A helical minibinder against a Parabacteroides pyrophosphokinase

The binder covered a patch of exposed strands and neighboring helices on 2-amino-4-hydroxy-6-hydroxymethyldihydropteridine pyrophosphokinase, a folate-pathway enzyme from an unclassified Parabacteroides. None of these binders was made or assayed; all structures and binding effects are predictions.

Target sequence: MLNSAFISIGTNVDRERHCREAADRLATLFEELYFSDPIETEAVGKVKEAAPYINQVAAGFTGLDRETLQERLKAIERELGRQPEDKGSGRVPIDLDLLIWNEEVLRPNDMRQDYVRLCLPSLQAKISCTNLSARCLFE

Starting binder, 85 residues: NKKKKEDMKLLTELFQEIVKDKQNNIFKEIDKVEEKLKKKEKKKDEEEEEEIEEIEEEIEEAYKMLHQLWILEMMFHILMAILSQ

Computed backbone of the complex, before any changes:
């Protein structure tokens, strides 16, 4: 059974490397996965001095169940340097959050963040562009 | 064969037009509802709080619809890849 997921990606430490490494690891968990363009955003949490973020979103299909996917997301966060002491410091090597699972919005407050809306057009373009590429392959 | 390629190209173009139109309508609705939410959040009384919750649910439903369209596009891609074998 394939499950669909919409995932948010955020980092404010070594941002380009962490986004790239997170994307590589995420791609291994999905049968098909598309990524928005990254965008730079200001920190929106309670730590006012936090460094600016790079944010991305991704959508795709996975053969994993929800619990297994969420465990793997947490494992990727740890592999990329997330530490227990990071809580409250504003340091985010990588955050990976499952926002939508199949027909369920799991994190509605996160879905309403500006960065999600800003990322959607490029994500949709990436998904649509793949269909255009398939058309070209038929020629 | 050549007819199969032409039919698949036409189907892809038609599908893309329909999905793009639906996506644009959902984006317009999200923008409208988010603007309404910002106005309501500036006023804080008990009646406005209930309306805010209803508006937030509308936004959630709109994002669920966008997600379903992404699913449909991805399923279409898989189908076209299978048919091209």
């Amino acid at each position: 059974m394939l499950n669909s997921a919409f995932i948010s990606i955020g980092t404010n430490v070594d941002r380009e490397r962490h986004c790239r490494e997170a994307a590589d690891r995420l791609a291994t968990l999905f049968e098909e996965l598309y990524f928005s363009d990254p965008i730079e955003t200001e920190a929106v949490g309670k730590v006012k001095e936090a460094a600016p973020y790079i944010n991305q979103v991704a959508a795709g299909f996975t053969g994993l169940d929800r619990e297994t996917l969420q465990e793997r997301l947490k494992a990727i966060e740890r592999e990329l340097g997330r530490q227990p002491e990071d809580k409250g410091s504003g340091r985010v090597p990588i955050d990976l959050d499952l926002l939508i699972w199949n027909e369920e919005v799991l994190r509605p407050n996160d879905m309403r963040q500006d960065y999600v809306r800003l990322c959607l057009p490029s994500l949709q373009a990436k998904i649509s562009c793949t269909n255009l590429s398939a058309r070209c392959l038929f020629e | 064969n050549k007819k199969k390629k032409e039919d698949m190209k036409l189907l892809t173009e038609l599908f893309q037009e329909i999905v793009k139109d639906k996506q644009n309508n959902i984006f317009k609705e999200i923008d409208k509802v988010e603007e309404k939410l910002k106005k309501k959040e500036k006023k804080k009384d008990e009646e406005e709080e209930e309306e805010i919750e209803e508006i937030e649910e509308e936004i959630e439903e709109a994002y669920k619809m966008l997600h379903q369209l992404w699913i449909l596009e991805m399923m279409f891609h898989i189908l076209m890849a299978i048919l091209s074998q």

The binder's second helix lay across target F6, F61 and I127, while its first passed target R117, Q124 and F138. Each mutant was built from, and compared with, the best design so far, called the working design.

1. The M74→I mutant was predicted to gain a great deal of affinity. In the second helix, methionine had rested on target Y34, A59, G60 and F61. Isoleucine kept Y34 and F61 and reached target E32 and I127, while binder W70 took up A59. A stiffer, branched hydrophobe probably fitted better between the strands and the target helix. This became the working design.

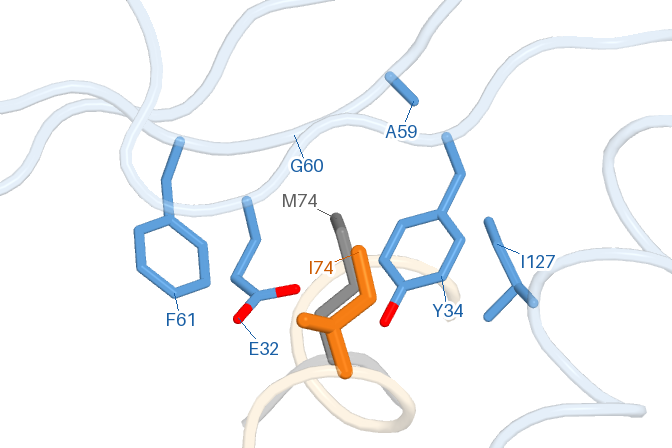
M74→I near target Y34, F61 and I127, with the old side chain gray, the new one orange and target residues blue. The close-ups each come from a single predicted structure, whose polar contacts are dashed; the description keeps to bonds found in a majority of the models.

2. Taken together, K9→H and F27→E were predicted to bind far less tightly, with no reliable pose, and were dropped. In the first helix, K9 had only grazed target F138 and E139, whereas F27 had lain against target R117 and L120. Putting a carboxylate beside that leucine was the likelier cause, though neither substitution was tried alone.

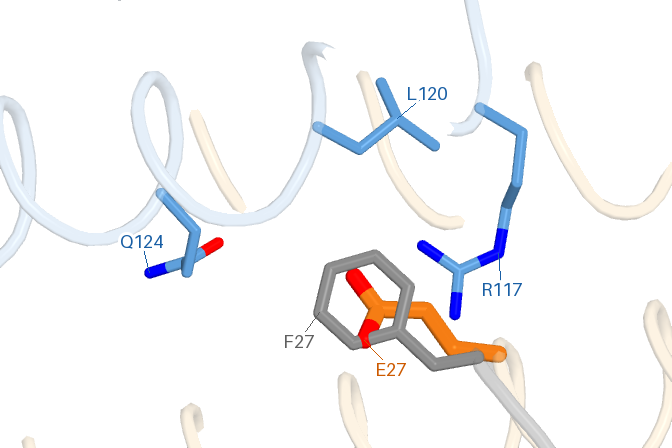
F27→E, laid onto the earlier pose, near target R117, L120 and Q124.

3. For Q16→E with I30→L, the predicted verdict was favorable, and both were kept. Position 16 gave up packing and a backbone hydrogen bond with target N131. Leucine, however, settled against target R117, which isoleucine had hardly reached, and binder E34 formed a salt bridge to that arginine. Better enclosure of R117 could explain the gain, but the credit belonged to the pair.

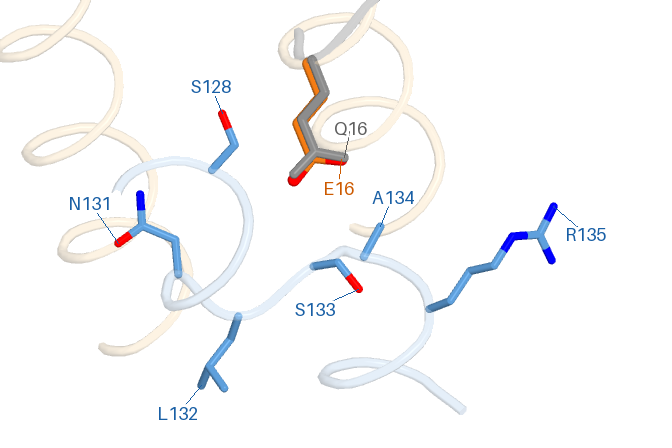
Q16→E near target N131, L132 and S133.

4. With Q23→M and E73→H, computed binding strength fell far below the working design's, and the pair was discarded. Q23 had hydrogen-bonded to target Q124, and E73 to target S128 while leaning on I127. No dependable pose remained. Methionine cannot replace an amide's hydrogen bonds, and histidine lacks glutamate's charge, so either could have been responsible.

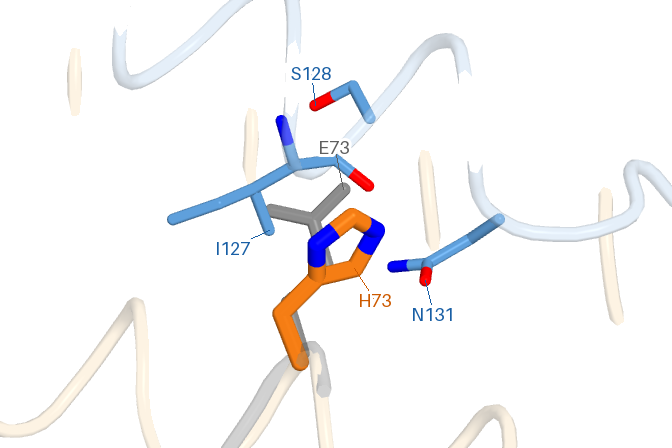
E73→H, laid onto the earlier pose, near target I127, S128 and N131.

5. W70→I with H77→N was predicted to be roughly binding-neutral and was not adopted. The tryptophan had spanned target F6, A59, L120, L123 and I127; isoleucine retained only F6 and L123. Position 77 went from glancing contacts to packing on target I127. The binder also shifted, bringing its E34 and Y63 to target R112, which may have offset the loss of the large ring.

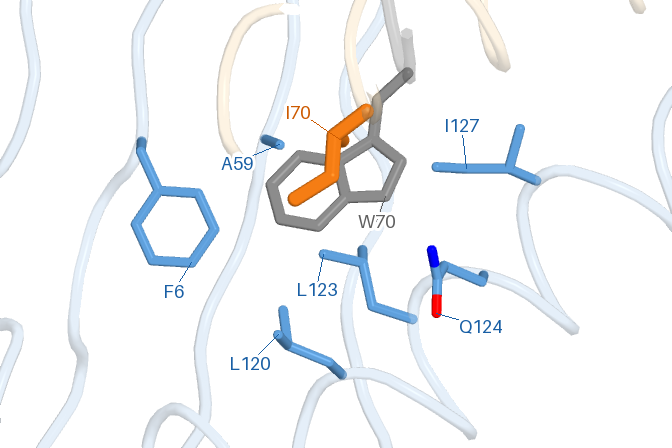
W70→I near target F6, A59, L120, L123 and I127.

6. The E60→D, S84→A mutant gained predicted affinity and became the working design. Glutamate had lain along target V105, P108 and M111; the shorter aspartate kept M111 and made a salt bridge with target R112. Near the binder's C-terminus, alanine added target L137 to serine's contact with F138. Charge pairing and a small nonpolar group each plausibly suited their surroundings, but their effects were not separated.

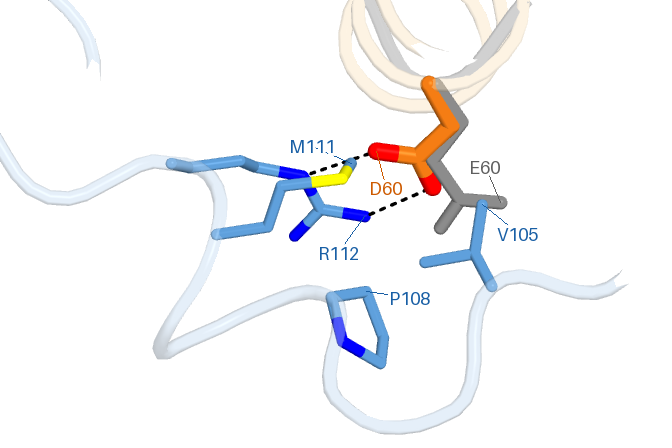
E60→D near target V105, P108, M111 and R112.

7. Together, K5→R and H77→N were expected to bind about as tightly as the working design, which stayed unchanged. Either basic residue merely brushed target F138. Asparagine lost histidine's packing and backbone hydrogen bond with target T130, suggesting that this contact was dispensable.

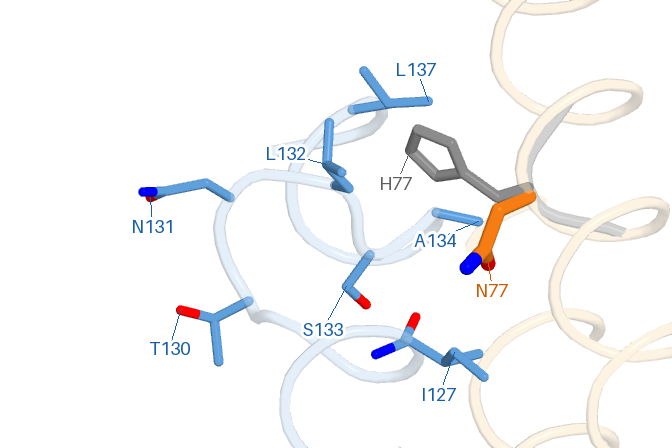
H77→N near target I127, T130 and A134.

8. For K20→Q with K42→A, the computed verdict was neutral, and neither was kept. These first-helix positions had no lasting contact with the target before or after, so removing their charges presumably mattered little.

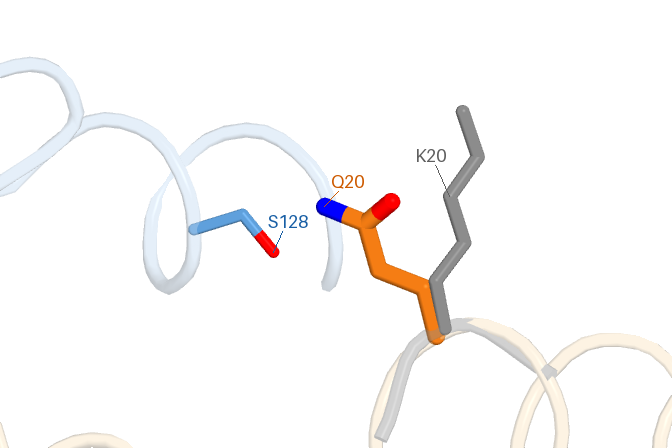
K20→Q near target S128.

9. With Q68→K, predicted binding strength stayed about level, and the working design stood. Lysine might have paired with target E103, but like glutamine it only skimmed that loop residue. A nearby opposite charge did not guarantee a salt bridge.

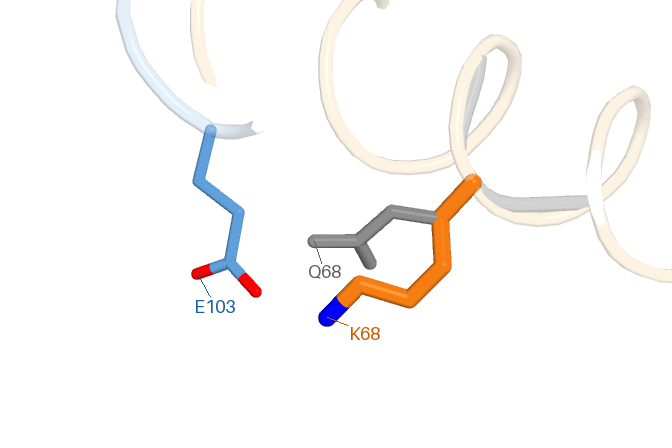
Q68→K near target E103.

10. On its own, K5→R was modelled as binding-neutral and was not retained. Arginine packed against target F138, which lysine had scarcely reached, but this contact at the binder's tip apparently added little.

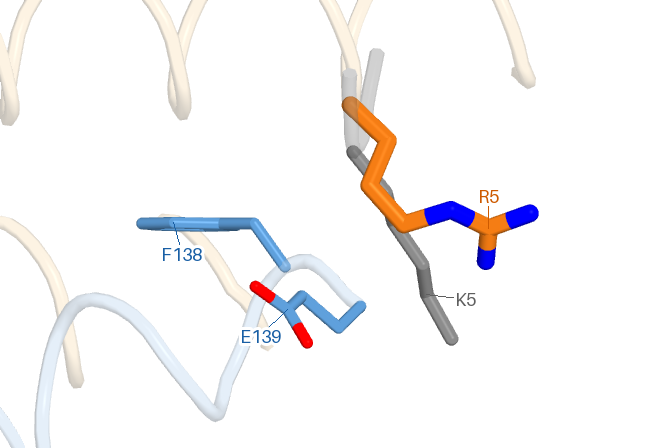
K5→R near target F138 and E139.

11. The D31→N mutant kept its predicted affinity without displacing the working design. The salt bridge to target R117 became a hydrogen bond. A neutral polar partner seemed sufficient, perhaps because binder E34 still supplied a countercharge.

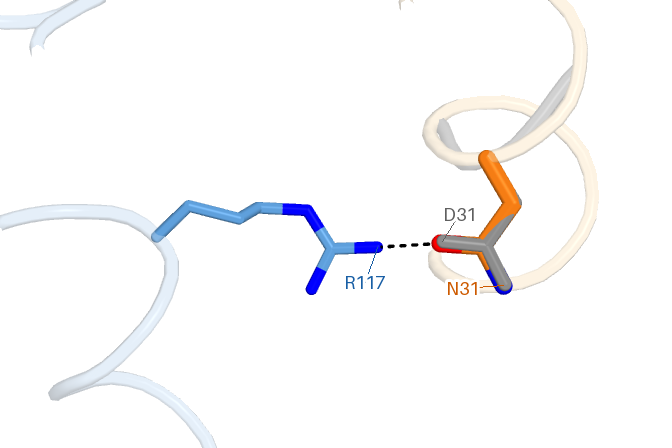
D31→N near target R117.

12. Combined, K5→R and Y63→L were predicted to bind less tightly and were rejected. Arginine again lay on target F138. In the second helix, tyrosine had reached target F6, M111, V116 and L120, whereas leucine held only M111. Since K5→R alone had been neutral, the loss probably came from leucine underfilling this hydrophobic hollow.

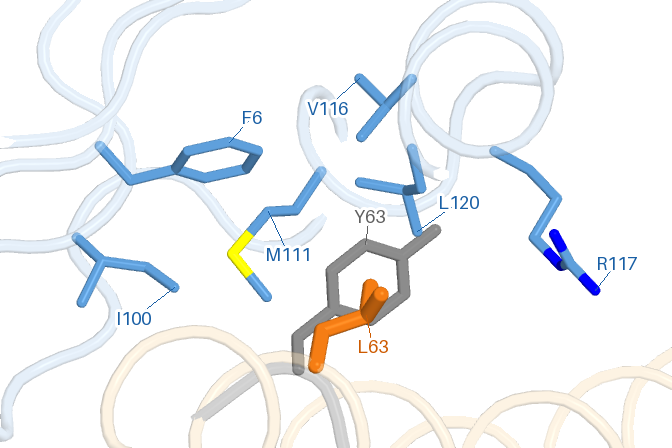
Y63→L near target F6, M111, V116 and L120.

13. For D31→E with I71→D, the predicted verdict was strongly unfavorable; no credible pose emerged, and both were dropped. Glutamate preserved the charge that had paired with target R117, although its extra length could have mattered. I71 had sat against target S4 and G60 on the strands, and the cost of burying an aspartate there was the more plausible explanation.

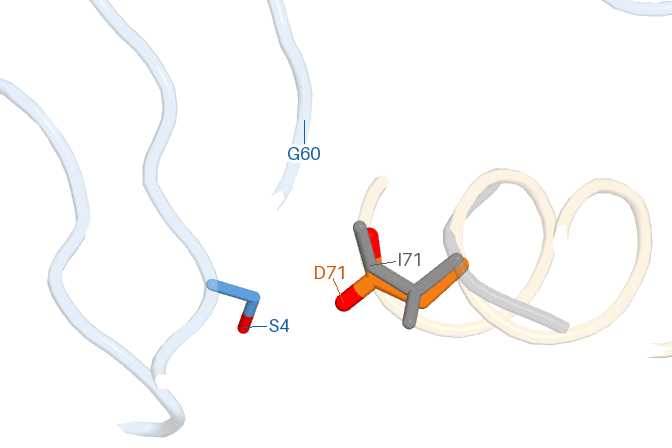
I71→D, laid onto the earlier pose, near target S4 and G60.

14. With Q23→D and E73→I, modelled binding strength was far lower, and the mutant, which had no trustworthy pose, was discarded. Q23 had hydrogen-bonded to target Q124, and E73 to target S128 and N131. Aspartate is shorter than glutamine, and isoleucine's side chain cannot hydrogen-bond. As in mutant 4, these polar links seemed important, though the positions again changed together.

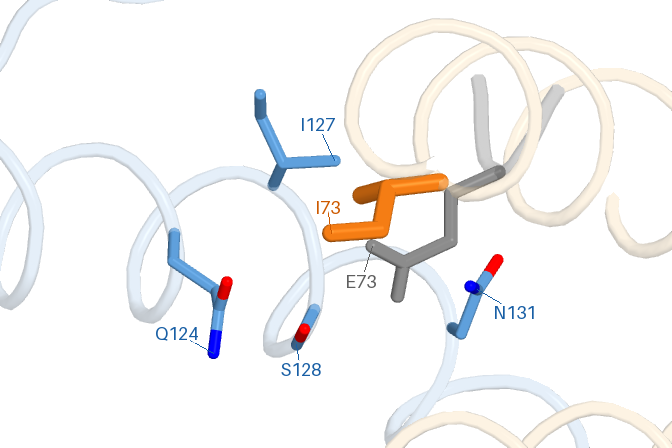
E73→I, laid onto the earlier pose, near target I127, S128 and N131.

15. E16→I with M75→L was predicted to be about neutral for binding and was not carried forward. Isoleucine extended position 16's contact from target N131 to L132 and R135, while leucine replaced methionine against target F61. The broader packing brought no evident benefit, and both sites appeared tolerant.

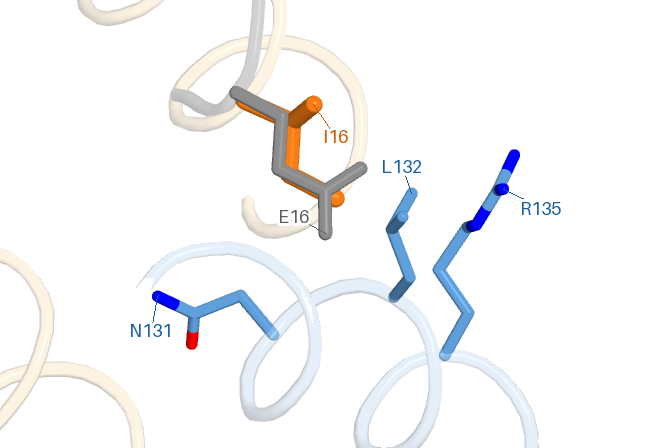
E16→I near target N131, L132 and R135.

16. The L30→E, A84→V mutant lost much of its predicted affinity, gave no convincing pose and was set aside. L30 had rested on target R117, and A84 on target L137 and F138. Glutamate might have crowded the binder's acidic D31 and E34, or valine might have been too bulky; the pair left this unresolved.

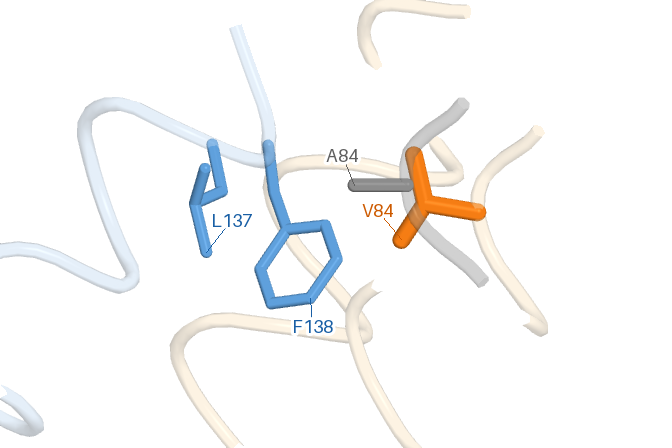
A84→V, laid onto the earlier pose, near target L137 and F138.

17. Taken alone, H67→Y was predicted to bind less tightly and was not kept. Tyrosine preserved histidine's hydrogen bond to target S4 and its packing on S4, A5, F6 and I100, even adding backbone hydrogen bonds to S4 and A5. Those contacts did not explain the decline. The larger ring may have disturbed its neighbors, since binder D60 lost target M111 and binder Y63 lost target V116.

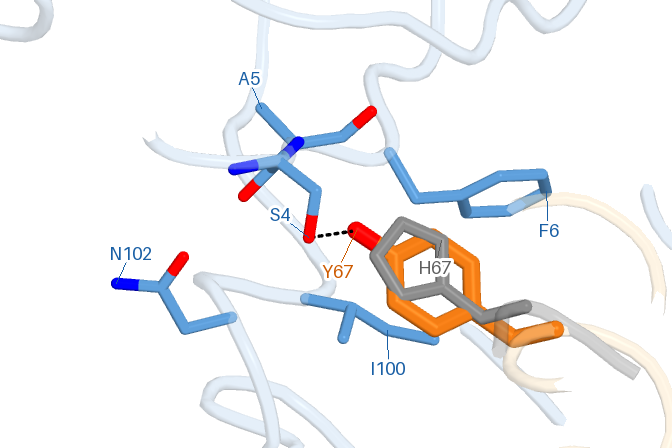
H67→Y near target S4, A5, F6 and I100.

The best design was mutant 6, carrying M74→I, Q16→E, I30→L, E60→D and S84→A. Its modelled interface was confident, and it was predicted to bind far better than the start.

Final binder: NKKKKEDMKLLTELFEEIVKDKQNNIFKELDKVEEKLKKKEKKKDEEEEEEIEEIEEEIDEAYKMLHQLWILEIMFHILMAILAQ

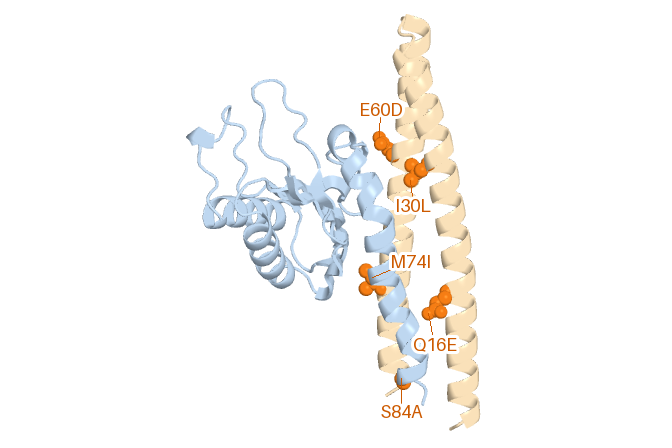
The final complex, with the target pale blue, the binder pale orange and side chains that differ from the start as orange spheres.

The predictions favored a closely fitted, largely hydrophobic face on the binder's second helix: isoleucine at 74 between target Y34, F61 and I127, tyrosine at 63 against target M111 and L120, and histidine at 67 beside target S4. Binder W70 packed broadly, although a mutant lacking it held level in a shifted pose.

Evidence from paired substitutions also favored nonpolar binder residues at 27, 30 and 71, a small one at 84, and hydrogen-bonding Q23 and E73 facing target Q124, S128 and N131. Acidic binder residues at 34, 56 and 60 complemented target R117 and R112, while positions 5, 16, 20, 31, 42, 68, 75 and 77 accepted some change. The predictions argued against acids at the binder's nonpolar packing sites, replacing Q23 and E73 together, shrinking Y63 or enlarging H67.